# Mutations in a helical minibinder against a gammaproteobacterial PDZ domain-containing protein

The binder covers a patch of strands, the loops around them and part of a helix on its target, a PDZ domain-containing protein from Gammaproteobacteria. Valines and glycines give the strands a largely nonpolar surface, while serines, glutamines and a few charged residues offer polar partners. The binder is a 65-residue minibinder that meets this surface with two helices joined by a loop.

Target sequence: MSGSGGGSFGGGGVQEIACDRLSFETQLSSPKPSVVAGINVGDVLFVAIEQQLAAQVVVIKHGNQVAGGITSPKMSRLLECMRQGTQYQATVLSKAGGQVTIRISP

Starting binder sequence: NLKAQREMVEFLRSFKADAERPAKLVKDGKYRDPGASDDEKREFRKFLLKFIRGIDKYLAAMAAQ

A model of the two together, with the target as the first chain:
């Protein structure tokens, strides 16, 4: 009853997290200093797919400005889930030494 | 305008470098993530390489302008 082990394992033989349970922490890749300066711990940022590239890239946006990107092993699953219609948000956990740690969650 | 384009190009070059580093670590067997299986690491590298190619294609198109 509490586990997702009974229903969502239809493919592959590797455990996959359901899209509505996919959550992970990562640091922003290539944080843009001018955008990050306006971001505070606890802020909720947009998780978006960058439309201008031939390959799909997940970026984190504060308003309309790109704050940084994501290069986590969870990226391919995140993209798959976003393409299926799951919406995600990025919550700022910390800012230290020019690095920003975020939590990606539905 | 040209200033905004230059900033996007600069961001993408930095972002490409941030993708190349873990891709090389996975290739060399040095990527350390205790929560990721070997299969997950290989898929991650494939994803990063596709991603890097997309950035390179965009940057090449911008340079041809």

All structures and outcomes here are computed rather than measured, with each effect reflecting how a structure prediction model rates the interface. Each candidate carries one or two binder mutations and is compared with the template, the best design up to that point.

## Asp18 to Asn

Changing Asp18 to Asn in the first helix leaves the modelled interface about the same. The aspartate hydrogen bonds to both the backbone and the side chain of target Ser30, whereas asparagine keeps only the side-chain bond. Neither the negative charge nor the backbone bond seems essential here. The starting design remains the template.

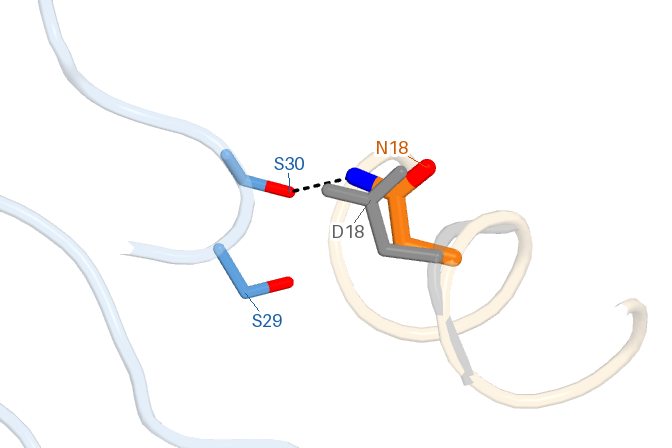
Asp18 to Asn beside target Ser29 and Ser30, with the old side chain in gray, the new one in orange and target residues in blue. In every panel, a dashed line is a polar contact in that particular model; the text counts only contacts that most of the models share.

## Phe11 to Tyr and Asp33 to Tyr

With Phe11 to Tyr and Asp33 to Tyr together, the modelled interface deteriorates. In the template, Phe11 on the first helix rests against target Ser30, Val66 and Gly68, while Asp33 in the loop only grazes target Pro73. The model cannot place this candidate reliably, so its new contacts are unknown. Burying a hydroxyl at position 11 could be costly, but the two mutations cannot be judged separately, and neither is kept.

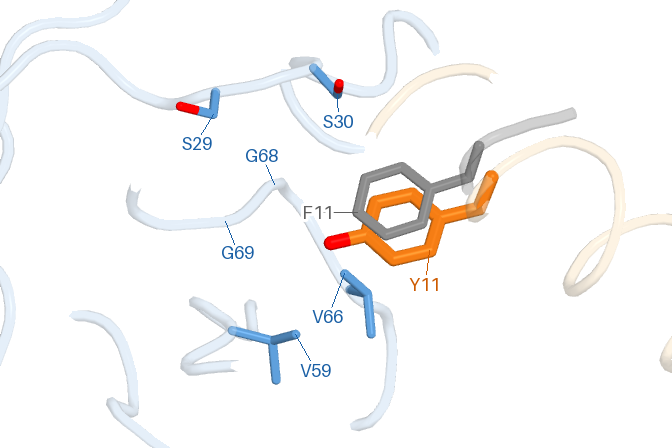
Phe11 to Tyr among target Ser30, Val59, Val66 and Gly68.

## Phe15 to Met

Phe15 to Met, in the first helix, improves the modelled interface. The phenylalanine lies against target Ser29, Val57, Gly69 and Thr71. Methionine keeps the contacts with target Ser29 and Gly69, preserves the backbone hydrogen bond to Ser30 and now packs against that serine too, while giving up Val57 and Thr71. A flexible nonpolar chain may follow this edge of the site better than a rigid ring does. Met15 enters the template.

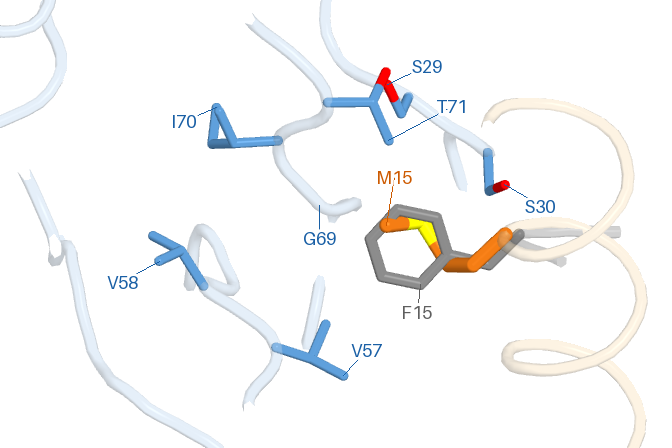
Phe15 to Met with target Ser29, Ser30, Val57, Gly69 and Thr71.

## Tyr31 to Ile

The modelled interface deteriorates sharply on changing Tyr31 to Ile. From the binder's loop, the tyrosine leans on target Pro73, but isoleucine finds no lasting contact with the target. Aromatic rings pair well with proline, and a shorter, branched side chain probably cannot reproduce that fit. It may also alter the shape of the loop. Tyr31 stays.

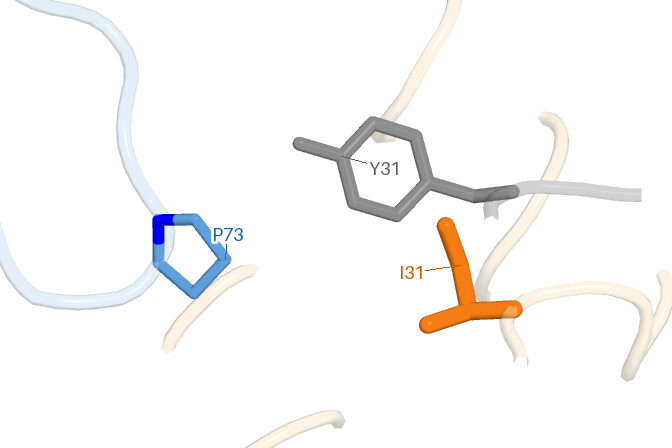
Tyr31 to Ile near target Pro73.

## Phe11 to Leu

Phe11 to Leu causes a large deterioration in the modelled interface. In the current template, the ring sits against target Ser30, Val57, Val59, Val66 and Gly68, a patch that leucine only skims. Nearby, binder Met15 trades its packing against target Ser30 for Val57, and binder Asp18 loses contact with target Ser29. Nonpolar character alone appears insufficient, perhaps because a broad, flat ring is needed to cover the space over the glycine. The template keeps Phe11.

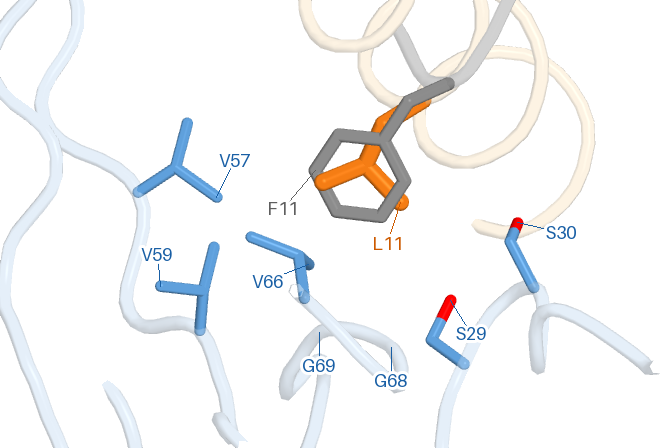
Phe11 to Leu with target Ser30, Val57, Val59, Val66 and Gly68.

## Phe11 to Glu

When the mutation is Phe11 to Glu, the modelled interface deteriorates severely. The ring that covered the target's valines and Gly68 is gone, and the prediction offers no dependable binding arrangement. A likely reason is that a carboxylate would have to shed its water to enter this mostly nonpolar patch, with little in return. The candidate is set aside.

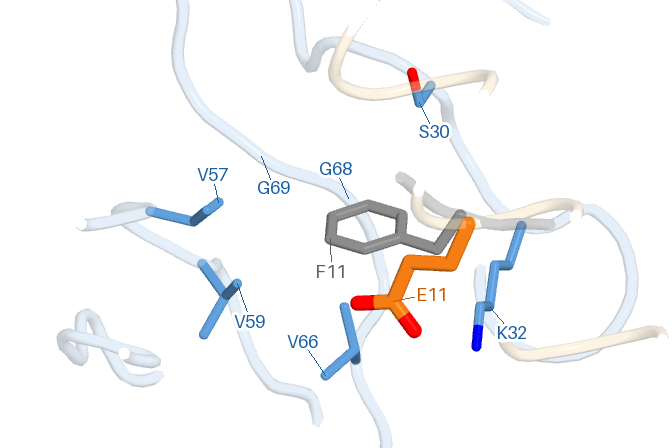
Phe11 to Glu, laid onto the template's pose, with target Ser30, Lys32, Val57, Val59, Val66 and Gly68.

## Phe47 to Ala and Lys57 to Ile

Pairing Phe47 to Ala with Lys57 to Ile, both in the second helix, improves the modelled interface greatly. Phe47 lay against target Met75 and Leu79, whereas alanine only brushes Met75 and Ser76. Lys57 had no consistent partner, and isoleucine now meets target Ala54.

Other contacts appear along the helix: binder Leu48 with target Met75, binder Phe51 with target Gln56, and binder Tyr58 with target Gln52. Removing a bulky ring may let the helix settle while the isoleucine adds nonpolar contact farther along, although neither mutation can be credited alone. Both join Met15 in the template.

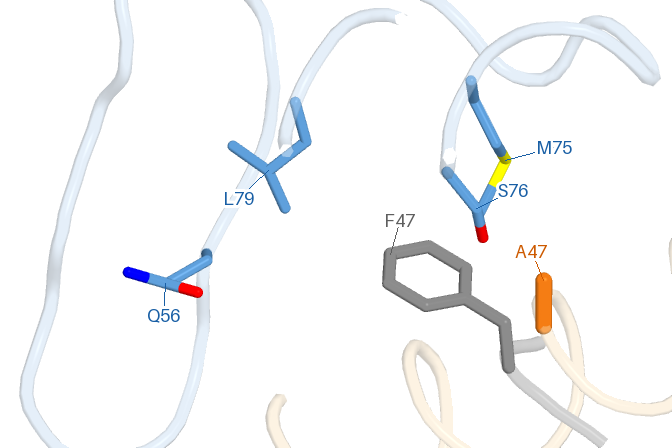
Phe47 to Ala with target Gln56, Met75, Ser76 and Leu79.

## Lys46 to Arg

Lys46 to Arg makes no appreciable difference to the modelled interface. Neither side chain engages the target steadily from this position on the second helix, and the positive charge is conserved, which fits the lack of effect. Lys46 is retained.

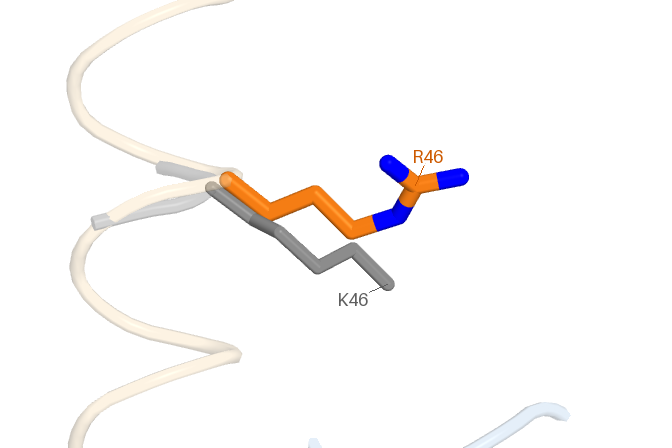
Lys46 to Arg, with no target residue close enough to be drawn.

## Met8 to His

After Met8 to His, the modelled interface deteriorates markedly. The methionine, on the first helix, lies along target Glu50 and Gln52. Histidine keeps both contacts and adds a hydrogen bond to Gln52, so the contacts do not explain the loss. A rigid, polar ring may fit less comfortably than a flexible, nonpolar chain. The template holds on to Met8.

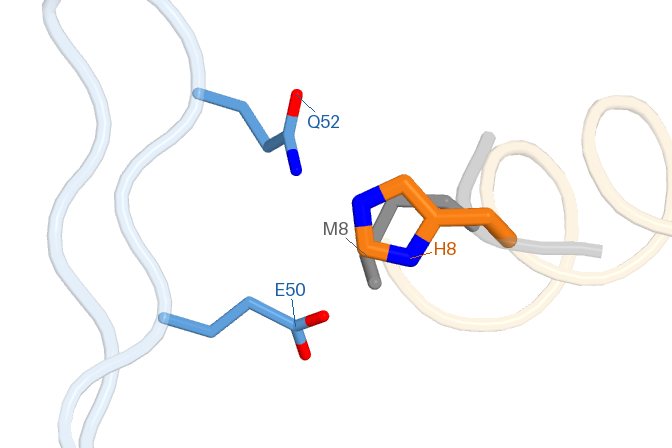
Met8 to His beside target Glu50 and Gln52.

## Met8 to Tyr and Gly54 to Trp

Combining Met8 to Tyr with Gly54 to Trp makes the modelled interface deteriorate steeply. Tyrosine still touches target Glu50 and Gln52. On the second helix, tryptophan presses against target Ala54, where glycine made only light contact with Ala54 and Ala55.

Binder Glu40 gains a salt bridge to target Lys74, and binder Phe44 reaches target Met75. However, binder Leu12, Phe51 and Ile57 lose target Gln52, Gln56 and Ala54, respectively. The added bulk may shift how the helices sit, but each mutation's share is unknown. Neither is carried forward.

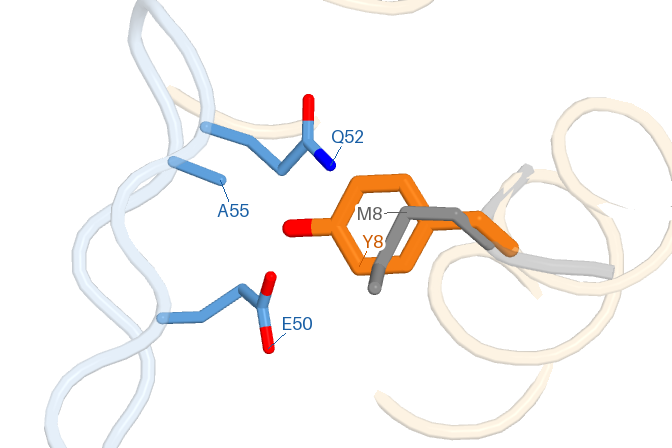
Met8 to Tyr with target Glu50, Gln52 and Ala55.

## Gly54 to Phe

The modelled interface holds roughly steady with Gly54 to Phe. The ring covers target Ala54 and Ala55, which glycine hardly reached, and binder Phe44 gains target Met75. In exchange, binder Phe51 loses target Gln56 and Met75, and binder Ile57 loses target Ala54. There appears to be room for a ring, with gains and losses perhaps cancelling. Gly54 stays in the template.

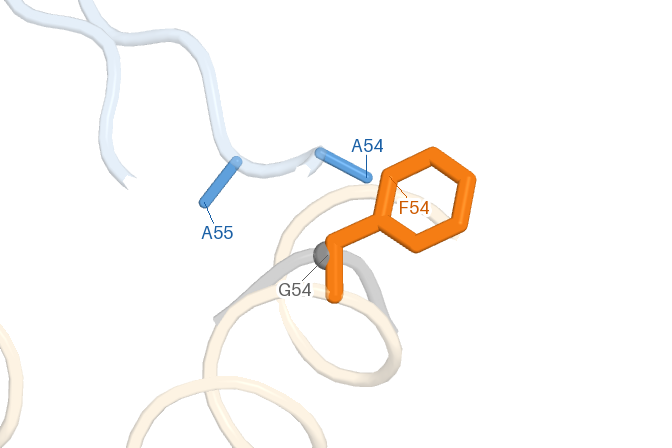
Gly54 to Phe next to target Ala54 and Ala55.

## Glu40 to Ile

Glu40 to Ile leaves the modelled interface essentially unchanged. This position on the second helix has no persistent target contact with either residue, so the added nonpolar surface apparently has nothing to cover. The mutation is not adopted.

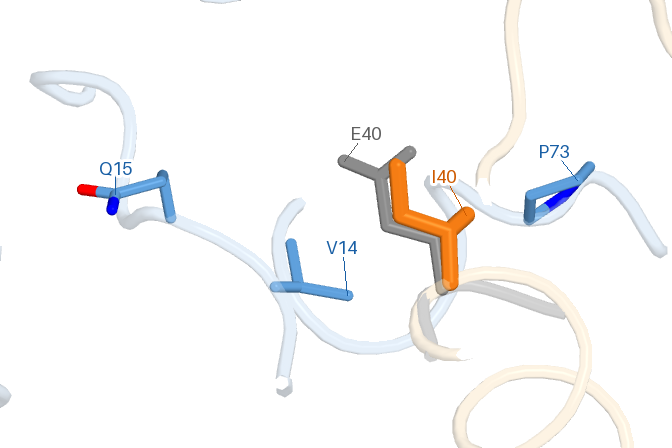
Glu40 to Ile with target Val14, Gln15 and Pro73.

## Phe11 to Tyr and Asp33 to Phe

For the candidate carrying Phe11 to Tyr and Asp33 to Phe, the modelled interface deteriorates greatly. The template's Phe11 contacts target Ser30, Val59, Val66 and Gly68, and its Asp33 lies at the fringe of target Pro73. The candidate's placement is too uncertain to assign contacts. Both candidates with Tyr11 fare poorly, consistent with an unwelcome hydroxyl, but both also put an aromatic residue at position 33, so the cause remains open. The template is unchanged.

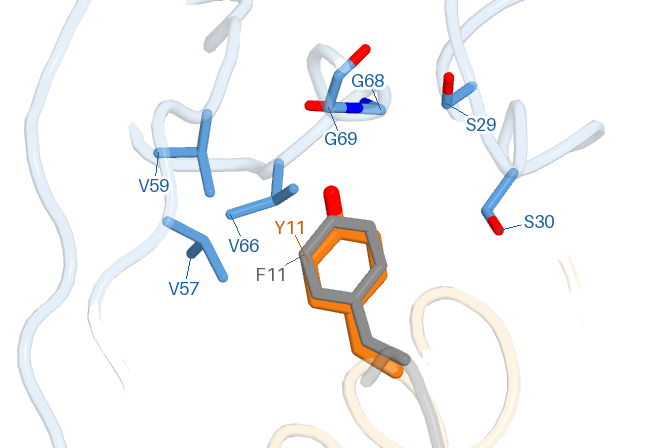
Phe11 to Tyr with target Ser30, Val57, Val59, Val66 and Gly68.

## Phe44 to Tyr and Tyr58 to Ile

With Phe44 to Tyr and Tyr58 to Ile in the second helix, the modelled interface deteriorates. Tyr44 keeps the phenylalanine's contacts with target Ser72 and Pro73, and replaces packing against Thr71 with a hydrogen bond to its backbone. Ile58 keeps target Leu53 but exchanges Gln52 for Ala54.

Binder Met8 and Leu12 also lose target Gln52, with Leu12 moving to target Leu53, and binder Phe51 shifts from target Gln56 to Thr71. The retreat from Gln52 may outweigh the new hydrogen bond, though the two mutations are not tested apart. Both are dropped.

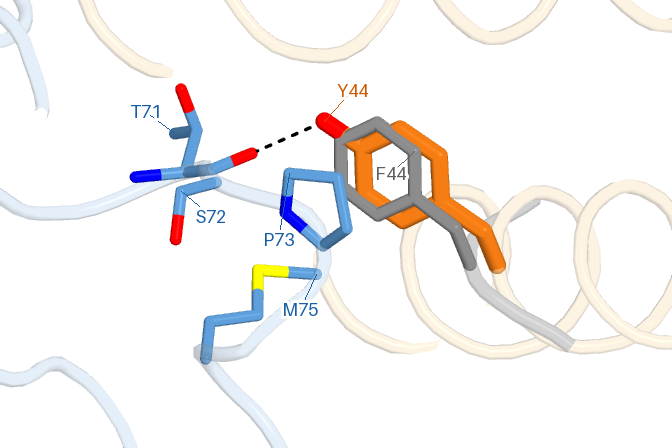
Phe44 to Tyr with target Thr71, Ser72, Pro73 and Met75.

## Phe51 to Met

Changing Phe51 to Met improves the modelled interface. The ring, on the second helix, contacted target Gln56, Val57 and Met75, and methionine retains Val57 and Met75. A backbone-to-backbone hydrogen bond also forms between binder Gly54 and target Ala55. The slimmer side chain plausibly preserves the useful nonpolar packing while letting the helix approach the target strand. Met51 becomes part of the template.

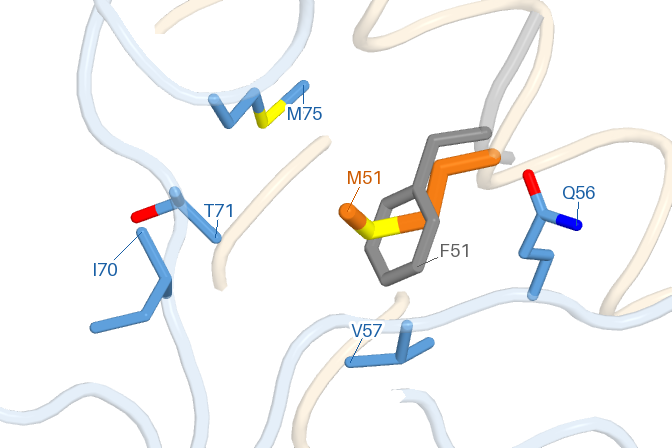
Phe51 to Met with target Gln56, Val57, Ile70, Thr71 and Met75.

## Leu12 to Met

Leu12 to Met has little effect on the modelled interface. Leucine, on the first helix, touches target Gln52, and methionine extends to Ala55 and Val57 as well. Binder Met15 also gains target Val57, and binder Tyr58 gains target Ala55. The contacts do not explain why this wider packing brings no predicted benefit. Leu12 remains.

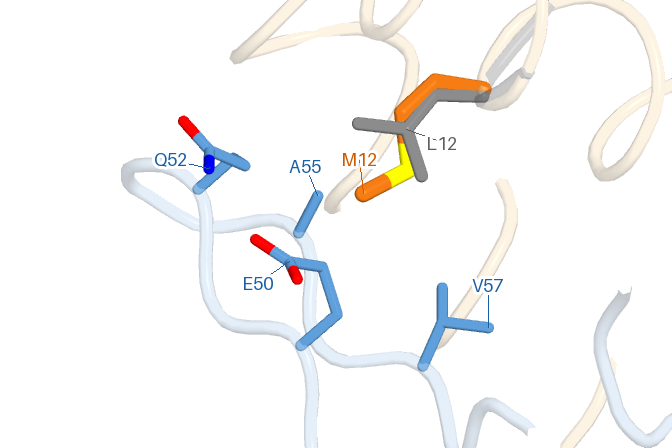
Leu12 to Met with target Glu50, Gln52, Ala55 and Val57.

## Met8 to Asp

The modelled interface deteriorates with Met8 to Asp. Methionine's packing against target Glu50 and Gln52 gives way to a hydrogen bond with Gln52 and a negative charge close to that of Glu50. Binder Met15 picks up target Val57. Repulsion probably contributes, but histidine fares poorly here without that clash, so losing the flexible nonpolar chain may be the common cause. Met8 is kept.

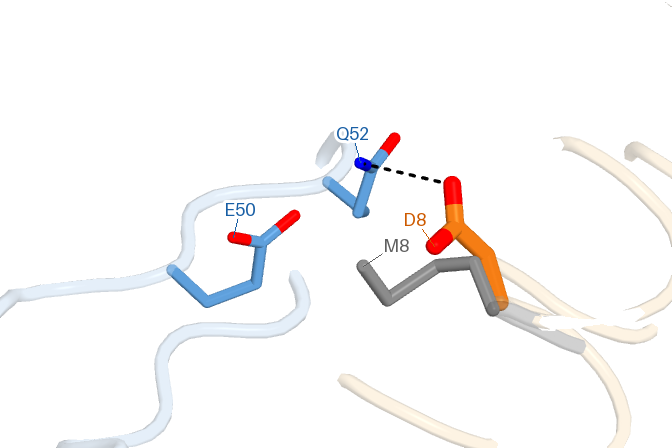
Met8 to Asp beside target Glu50 and Gln52.

## Gly54 to Asp

With Gly54 to Asp, the modelled interface stays about level. Aspartate lies against target Ala54 and Ala55, but the glycine's backbone hydrogen bond to Ala55 disappears, as does the contact between binder Ile57 and target Ala54. As with phenylalanine, a side chain here seems to replace about as much as it displaces. The template keeps Gly54.

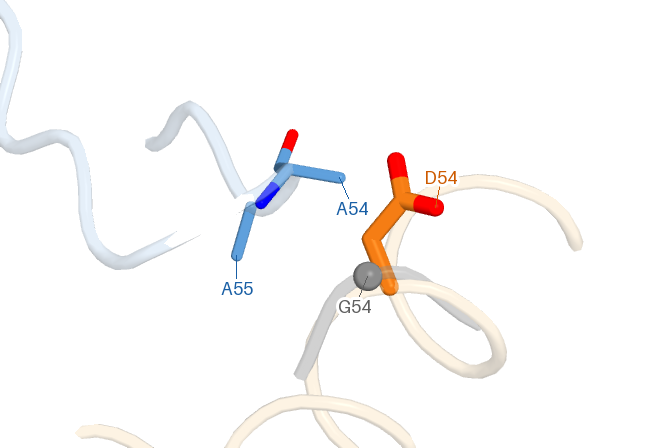
Gly54 to Asp next to target Ala54 and Ala55.

## The design with Met15, Ala47, Met51 and Ile57

The best design overall carries Phe15 to Met, Phe47 to Ala, Phe51 to Met and Lys57 to Ile. Its modelled interface improves greatly on that of the starting design and is predicted with confidence.

Final binder sequence: NLKAQREMVEFLRSMKADAERPAKLVKDGKYRDPGASDDEKREFRKALLKMIRGIDIYLAAMAAQ

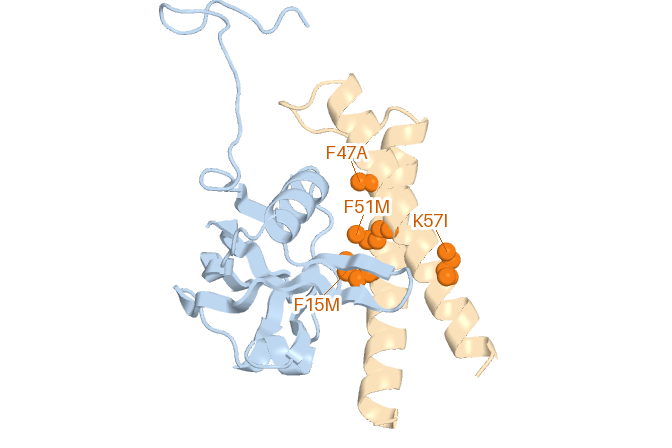
The whole final complex, with the target in pale blue, the binder in pale orange and the side chains that differ from the start as orange spheres.

## What this target wants from a binder

On the binder's first helix, the predictions favor phenylalanine at position 11, over target Val59, Val66 and Gly68. They favor flexible methionines at position 8, along target Glu50 and Gln52, and at position 15, beside target Ser29 and Ser30. Binder Ser14 and Asp18 hydrogen bond to target Ser30, with asparagine serving about as well at 18. Binder Glu7 forms a salt bridge with target Lys32, although neither it nor Ser14 is tested by mutation.

On the second helix, the predictions favor methionine at 51, against target Val57 and Met75, and a small residue at 47 combined with isoleucine at 57. Binder Phe44 and Leu48 cover the region around target Pro73 and Met75, while binder Tyr58 covers target Gln52 and Leu53. Glycine at 54 permits a backbone hydrogen bond to the target, though phenylalanine and aspartate are tolerated, as are the mutations tried at 12, 40 and 46.

The predictions disfavor leucine or glutamate at binder position 11, histidine or aspartate at 8, and isoleucine in place of the loop's Tyr31. They also disfavor, as pairs, Tyr11 with an aromatic residue at 33, Tyr8 with Trp54, and Tyr44 with Ile58. Across these candidates, they favor nonpolar side chains of suitable shape over added bulk or an extra side-chain hydrogen bond.